Redesigning a minibinder against an LptE family protein

The target is an LptE family protein from Cytophagales.

Target sequence: MTINNFTLQTAGGPANLPLDLTERLKEYYQRYTNLKVIPSGGDLVLEGAIAGYDLVAVAPTATDQAGLNRLQITVQVRFTNNKDDTKSFEQPFSFYQDFPQNQTLSQNESRLVPKILDQIILDVFNKTAADW

Starting binder sequence: GAVERAIRAAAAELEEFFGDPEVQAEFEQAKRTGSPDEKEAVRVETMRFLLRALDEMFARQPFSRAERVRIFNALFRRAKDGRERLLQ

Predicted structure:
Amino acid sequence: MTINNFTLQTAGGPANLPLDLTERLKEYYQRYTNLKVIPSGGDLVLEGAIAGYDLVAVAPTATDQAGLNRLQITVQVRFTNNKDDTKSFEQPFSFYQDFPQNQTLSQNESRLVPKILDQIILDVFNKTAADW
Amino acid sequence: GAVERAIRAAAAELEEFFGDPEVQAEFEQAKRTGSPDEKEAVRVETMRFLLRALDEMFARQPFSRAERVRIFNALFRRAKDGRERLLQ
């Protein structure tokens, strides 16, 4: 399996986000599979880009007076199965975390980004391992 | 051994997941409509549950890579079988 370095295609986010995502993906595949991660020429190729890093306000619900901020990360992924192209795909994956509106992104970023990436990585792995 | 105990524990959690009335209702809707998108959604939900359970277990107790692969493959097969049973 080859996991090419993810690139940055958005203005926001920590500078190390693409590298951090790439390294976390490699670790996740090594956690659950016997796949060897090789620099090039893998039968399976995973690559993509950070396509979105968005901070938006979320309106309070009728019962909640405090608003929330939502950090959303979107990763565009291309997966190529060179042995069975019917399993190849290209699609976005996104996830978000909310934090109190009275706090800043810088106060929460180091805590929330790993949680968002962990869910995105799980979803990517699930899609690439889907054989049912 | 530890691998066998881990498999039994995760299998029990997976059976509880498939027994959840909300989960069963989602599978019944996917079966009734025959929608490829809805069938994919229940597959994704099942695998999200399994992978989260395994991630949490492996954070609490270390296993070798060979052991993690054995546990994952056993549970992946059980999750697939459970999904097929609910969609029949």

Every structure and binding outcome here comes from computation, and nothing has been measured.

We begin with the starting binder as our baseline and make the replacement Lys80Arg, in its fourth helix, where the lysine rests against the target's Trp132. The predicted effect is negative. Arginine still touches Trp132, but the binder's Asp55 no longer packs against target Tyr28 and Tyr32, nor its Arg65 against Asn34. Perhaps the bulkier tip shifts how the whole binder sits.

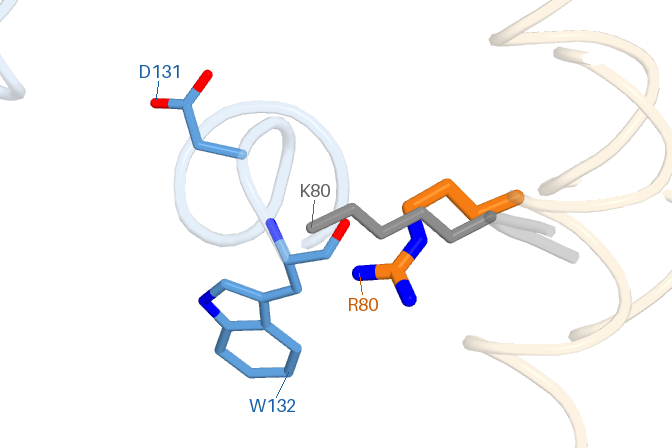
Lys80Arg near target Asp131 and Trp132, with the old side chain in gray, the new one in orange and target residues in blue. In every panel, a dashed line is a polar contact in that particular model; the text follows the consensus of the predictions, so the two can differ.

Our next variant combines Val44Ile, Leu51Ser and Ala79His. In the binder's third helix, Val44 grazes target Asn126 and Leu51 nestles against Tyr32, Leu122 and Phe125, while Ala79, in the fourth, has no lasting contact. Computed binding goes down sharply, and no reliable complex emerges. A small polar serine would leave that hydrophobic patch poorly covered, though we cannot separate its effect from the others.

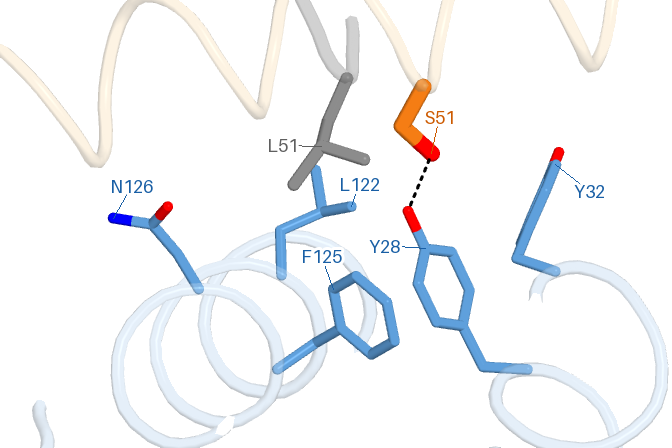
Leu51Ser with target Tyr28, Tyr32, Leu122, Phe125 and Asn126.

Now take Val69His, where the binder's fourth helix lies against the target loop at Thr33 and Asn34. Predicted affinity decreases greatly, leaving the binder's placement uncertain. Valine is compact and nonpolar, and there may be too little room here for a polar ring.

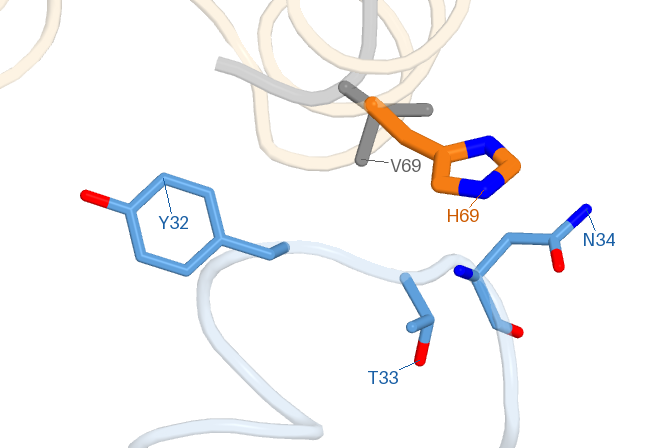
Val69His beside target Tyr32, Thr33 and Asn34.

Phe58Arg changes a ring in the binder's third helix that leans on target Tyr32. This is predicted to weaken binding severely, with no dependable arrangement of the two chains. It probably costs a good fit between aromatic rings, and it may bring a positive charge close to target Arg31.

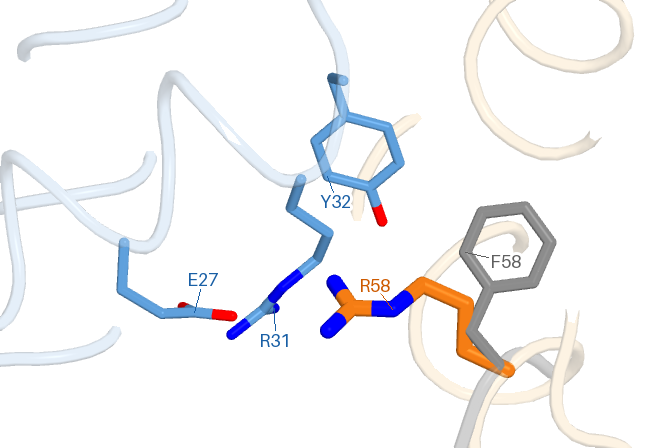
Phe58Arg, overlaid on the baseline pose, near target Glu27, Arg31 and Tyr32.

One helical turn away, the binder's Leu54 also touches target Tyr32, and here we try Leu54Met. The predicted effect is strongly negative, and the docking becomes unclear. Both side chains are hydrophobic, so the likely issue is shape: branched leucine may fill this spot better than a flexible, linear methionine.

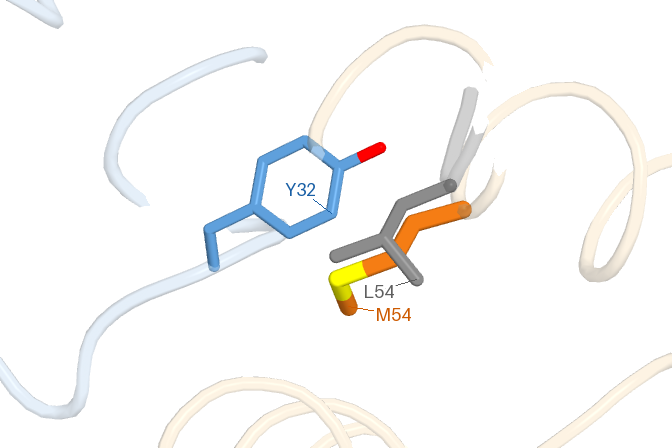
Leu54Met next to target Tyr32.

Glu40Arg reverses a charge earlier in the binder's third helix, at a residue with no regular target contact. Computed binding falls a long way, and the model cannot settle on a complex. No lost contact accounts for this, although repulsion from the target's nearby Lys127 is one possibility.

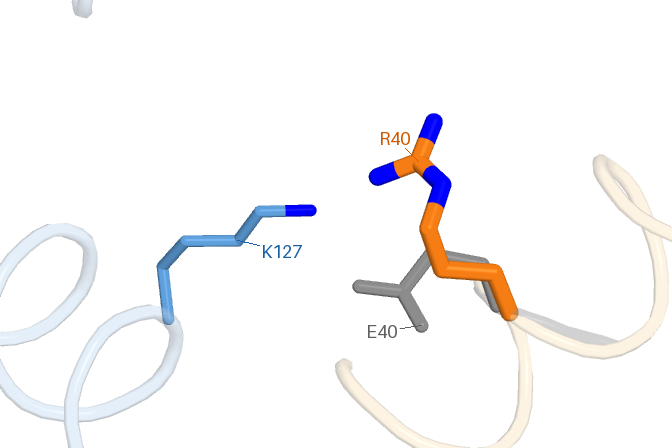
Glu40Arg, superimposed on the baseline pose, with target Lys127.

Consider Arg43Glu, Phe58Lys and Val69Leu together. The binder's Arg43, in the third helix, hydrogen bonds to target Asn126 and lies against Ala130 and Trp132; its Phe58 meets Tyr32, and its Val69 meets Thr33 and Asn34. Predicted affinity drops steeply, with no trustworthy binding geometry. The variant reverses a charge, removes a ring and enlarges a compact residue, and any of these could be responsible.

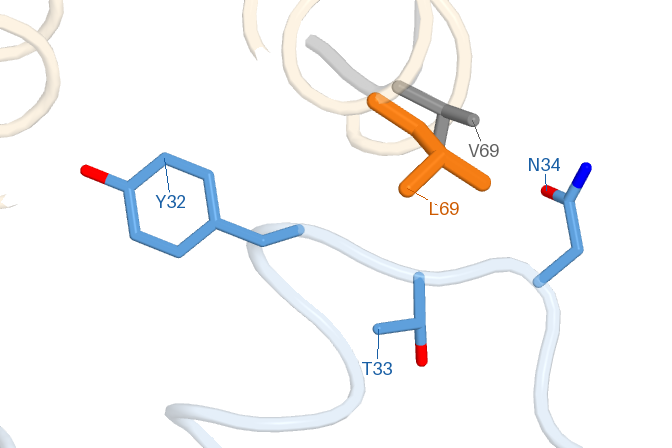
Val69Leu, placed on the baseline pose, beside target Tyr32, Thr33 and Asn34.

Another variant brings Val44Tyr, Phe58Ile and Arg65Tyr. Binder Val44 only brushes target Asn126, and Phe58 sits on Tyr32. Arg65, in the binder's fourth helix, hydrogen bonds to the target backbone at Gln30, Thr33 and Leu35 and packs against Gln30 and Asn34. The combination is predicted to weaken binding greatly, and its docking is unresolved. Tyrosine is unlikely to reproduce arginine's bonding, but the other replacements may share the blame.

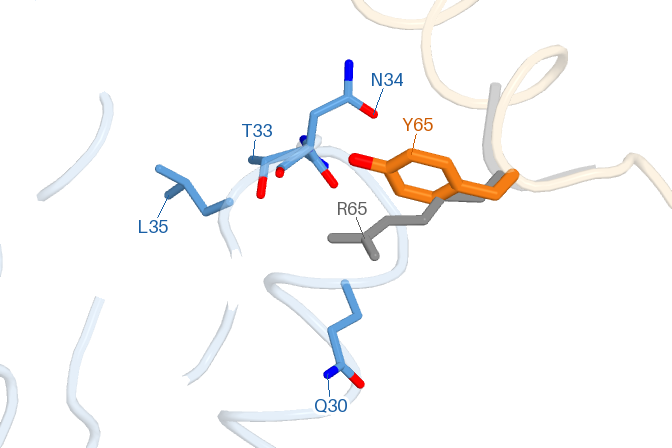
Arg65Tyr, overlaid on the baseline pose, with target Gln30, Thr33, Asn34 and Leu35.

With Arg65Leu, we change only the binder arginine that bonds to that stretch of target backbone. Computed binding goes far down, and no convincing complex forms. Arginine can donate hydrogen bonds to several carbonyl oxygens at once, while a leucine side chain donates none, which suggests that these bonds anchor the binder.

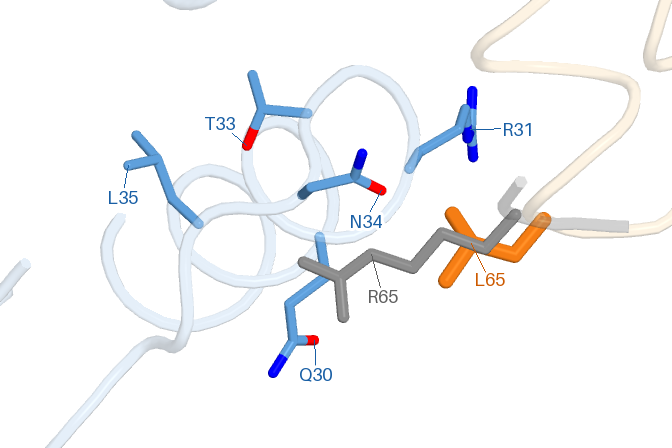
Arg65Leu with target Gln30, Arg31, Thr33, Asn34 and Leu35.

We turn to Phe72Met, in the binder's fourth helix, where the phenylalanine contacts target Tyr32 and Phe125. Here predicted affinity decreases sharply, and the binder has no well-defined position. Methionine keeps the greasy character, so this aromatic patch seems to need the particular size and flat face of phenylalanine.

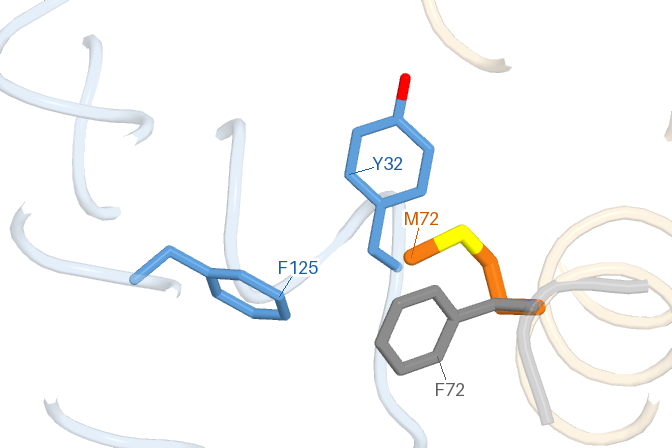
Phe72Met near target Tyr32 and Phe125.

Next come Arg43Leu, Arg48Lys and Phe72Trp. Binder Arg43 reaches target Asn126, Ala130 and Trp132, and Phe72 meets Tyr32 and Phe125. Arg48, in the binder's third helix, lies along target Leu122 and forms a salt bridge with Asp123. The predicted effect is heavily negative, with no credible bound structure. Leucine gives up a hydrogen bond, lysine has less reach and tryptophan may crowd its neighbors, but we cannot tell which matters most.

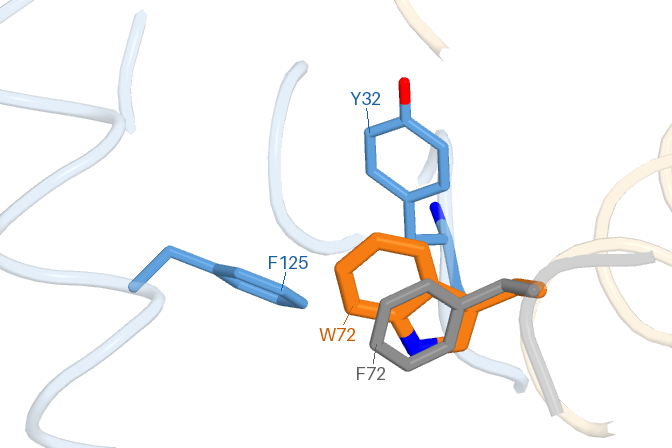
Phe72Trp, superimposed on the baseline pose, with target Tyr32 and Phe125.

Ala74Thr alters a residue in the binder's fourth helix that makes no consistent contact with the target. Computed binding goes up substantially, and this variant becomes the baseline. The threonine stays off the target too, and the only change at the interface is that binder Met47 stops packing against Trp132. The contacts do not explain the gain; an effect within the binder's own fold is a guess.

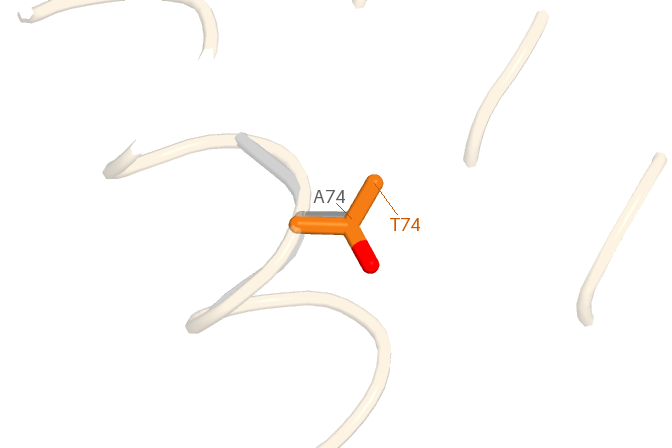
Ala74Thr, with no target residue close enough to be drawn.

On that baseline we make Arg65Met, Arg68Lys and Phe72Leu. Binder Arg65 holds the target backbone around Thr33, and Phe72 touches Tyr32 and Phe125. Arg68, also in the binder's fourth helix, bonds to the backbone of target Gln30 and Arg31 and packs against Arg31. These replacements are predicted to weaken binding drastically, leaving the complex in doubt. That fits the earlier losses at positions 65 and 72, so we learn little about lysine at 68.

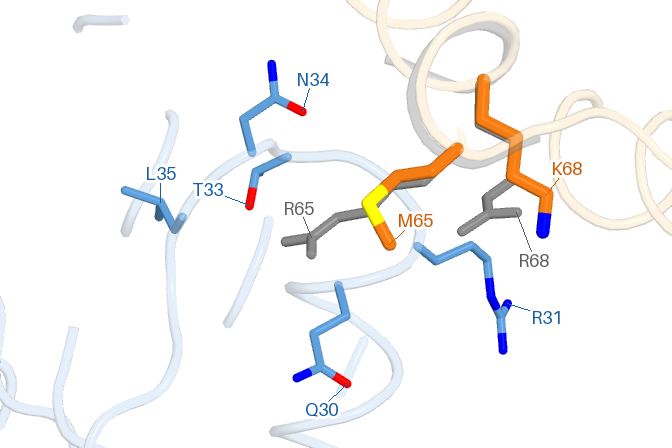
Arg65Met and Arg68Lys, placed on the baseline pose, with target Gln30, Arg31, Thr33, Asn34 and Leu35.

Now we combine Arg48Met, Arg65Thr and Val69Ala. Binder Arg48 pairs with target Asp123 and touches Leu122, while Arg65 and Val69 engage the loop around Thr33 and Asn34. Predicted affinity decreases by a wide margin, and no clear docking is found. Methionine cannot form the salt bridge, and the shorter threonine and alanine probably fall short of the loop, though their individual costs are unknown.

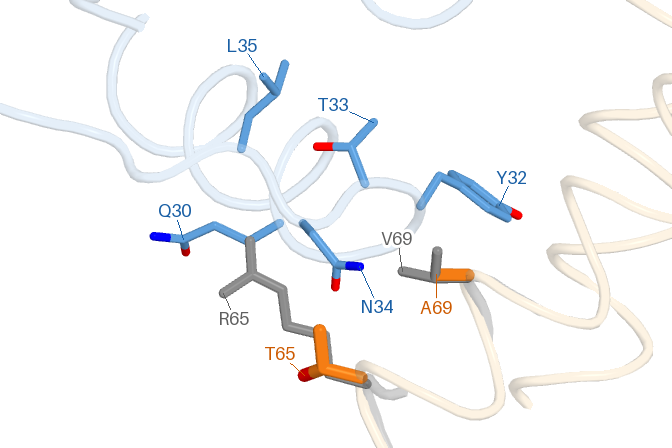
Arg65Thr and Val69Ala, overlaid on the baseline pose, with target Gln30, Tyr32, Thr33, Asn34 and Leu35.

The following variant carries Glu38Ala, Phe76Met and Arg83Lys. In the binder's fourth helix, Phe76 lies against target Trp132, whereas Arg83 and the third helix's Glu38 have no persistent target contact. The predicted effect is positive, and all three replacements enter the baseline. Met76 still packs against Trp132, and Ala38 and Lys83 make no firm contact. A slimmer residue at 76 may accommodate the tryptophan more easily, but no single replacement can take the credit.

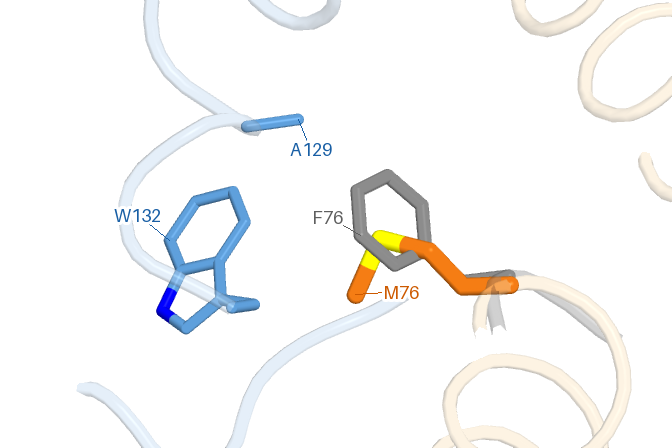
Phe76Met beside target Ala129 and Trp132.

At the same binder position, Met76Ser replaces the methionine that now rests on target Trp132. This is predicted to strengthen binding, so we carry it forward. Serine hydrogen bonds with Trp132, including through the backbone, and binder Arg43 gains a hydrogen bond to that tryptophan's backbone. A small polar residue plausibly gives Trp132 both room to settle and a bonding partner.

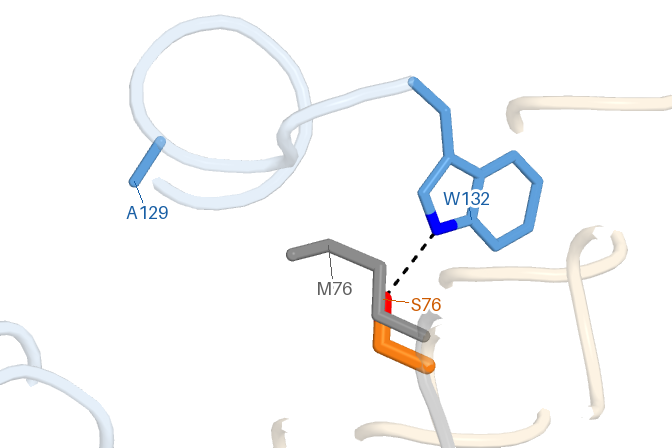
Met76Ser beside target Ala129 and Trp132.

Met47Ile is in the binder's third helix, where the methionine in this baseline touches target Asn126, Ala130 and Trp132. Computed binding goes down markedly. Isoleucine keeps Asn126 and Trp132 but misses Ala130. Hydrogen bonds involving backbone also disappear, from binder Val44 to target Asn126 and from binder Arg68 to target Gln30. Being shorter and branched near the main chain, isoleucine may lack the reach and nudge the helix out of place.

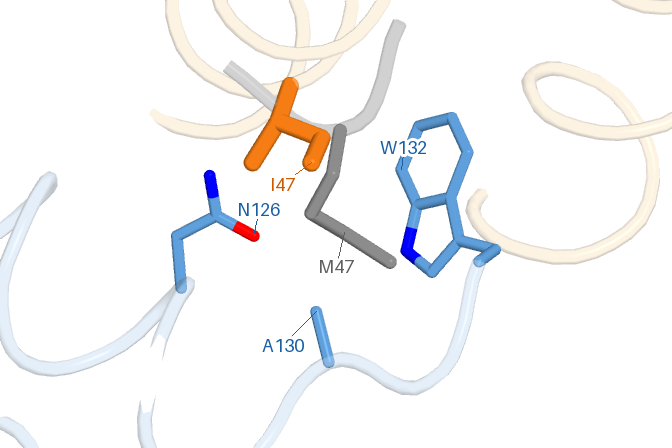
Met47Ile with target Asn126, Ala130 and Trp132.

With Leu51Tyr, we revisit the binder leucine seated against target Tyr32, Leu122 and Phe125. The predicted effect is strongly negative, and the binder cannot be placed with confidence. Tyrosine is probably too bulky and polar for this spot. Together with the earlier variant containing serine, this suggests a site suited to a medium-sized hydrophobic residue.

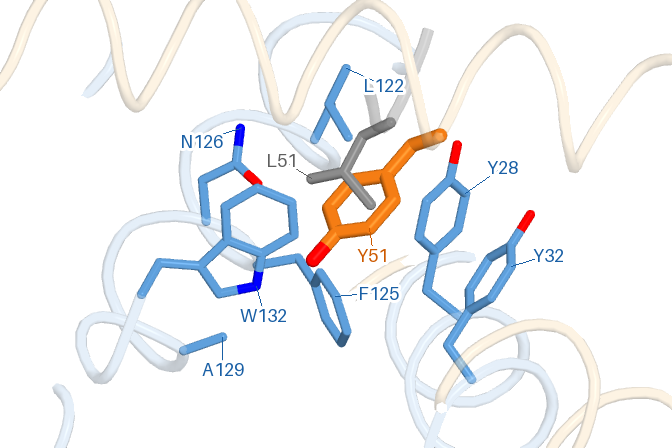
Leu51Tyr with target Tyr28, Tyr32, Leu122, Phe125, Asn126, Ala129 and Trp132.

The best design overall carries Glu38Ala, Ala74Thr, Phe76Ser and Arg83Lys. Its predicted binding is much stronger than the starting binder's, and its interface is modelled with confidence.

Final binder sequence: GAVERAIRAAAAELEEFFGDPEVQAEFEQAKRTGSPDAKEAVRVETMRFLLRALDEMFARQPFSRAERVRIFNTLSRRAKDGKERLLQ

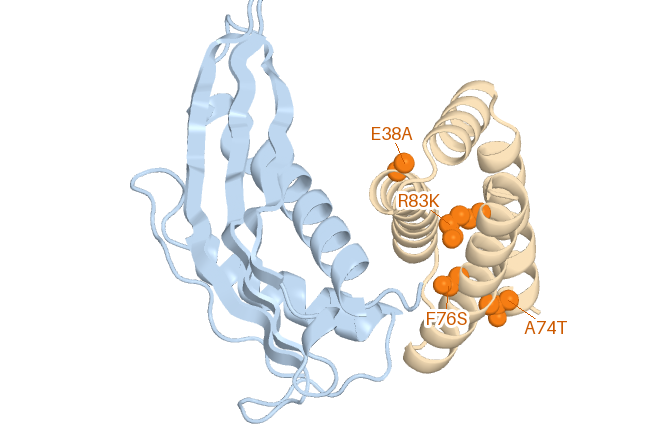
The final complex, with the target in pale blue, the binder in pale orange and side chains that differ from the start as orange spheres.

So what does this target want? The predictions favor a closely fitted hydrophobic core against its Tyr32, Leu122 and Phe125, supplied by binder Leu51, Leu54, Phe58 and Phe72. They also favor Arg65 for bonding to the target backbone around Thr33, with compact Val69 beside it. Other polar contacts persist, though none was tested alone: binder Asp55 with target Tyr28, Arg31 and Tyr32, Arg68 with the Gln30 and Arg31 backbone, Arg48 with Asp123, Arg52 with Gln119, and Arg43 with Asn126.

Around target Trp132, the predictions favor a long, flexible Met47, a small polar Ser76 and lysine over arginine at binder position 80. Off the interface they favor Thr74, for reasons that remain unclear. They argue against resizing or charging the core, reversing the charge of binder Glu40, giving up Arg65, and assuming that one hydrophobic side chain can stand in for another.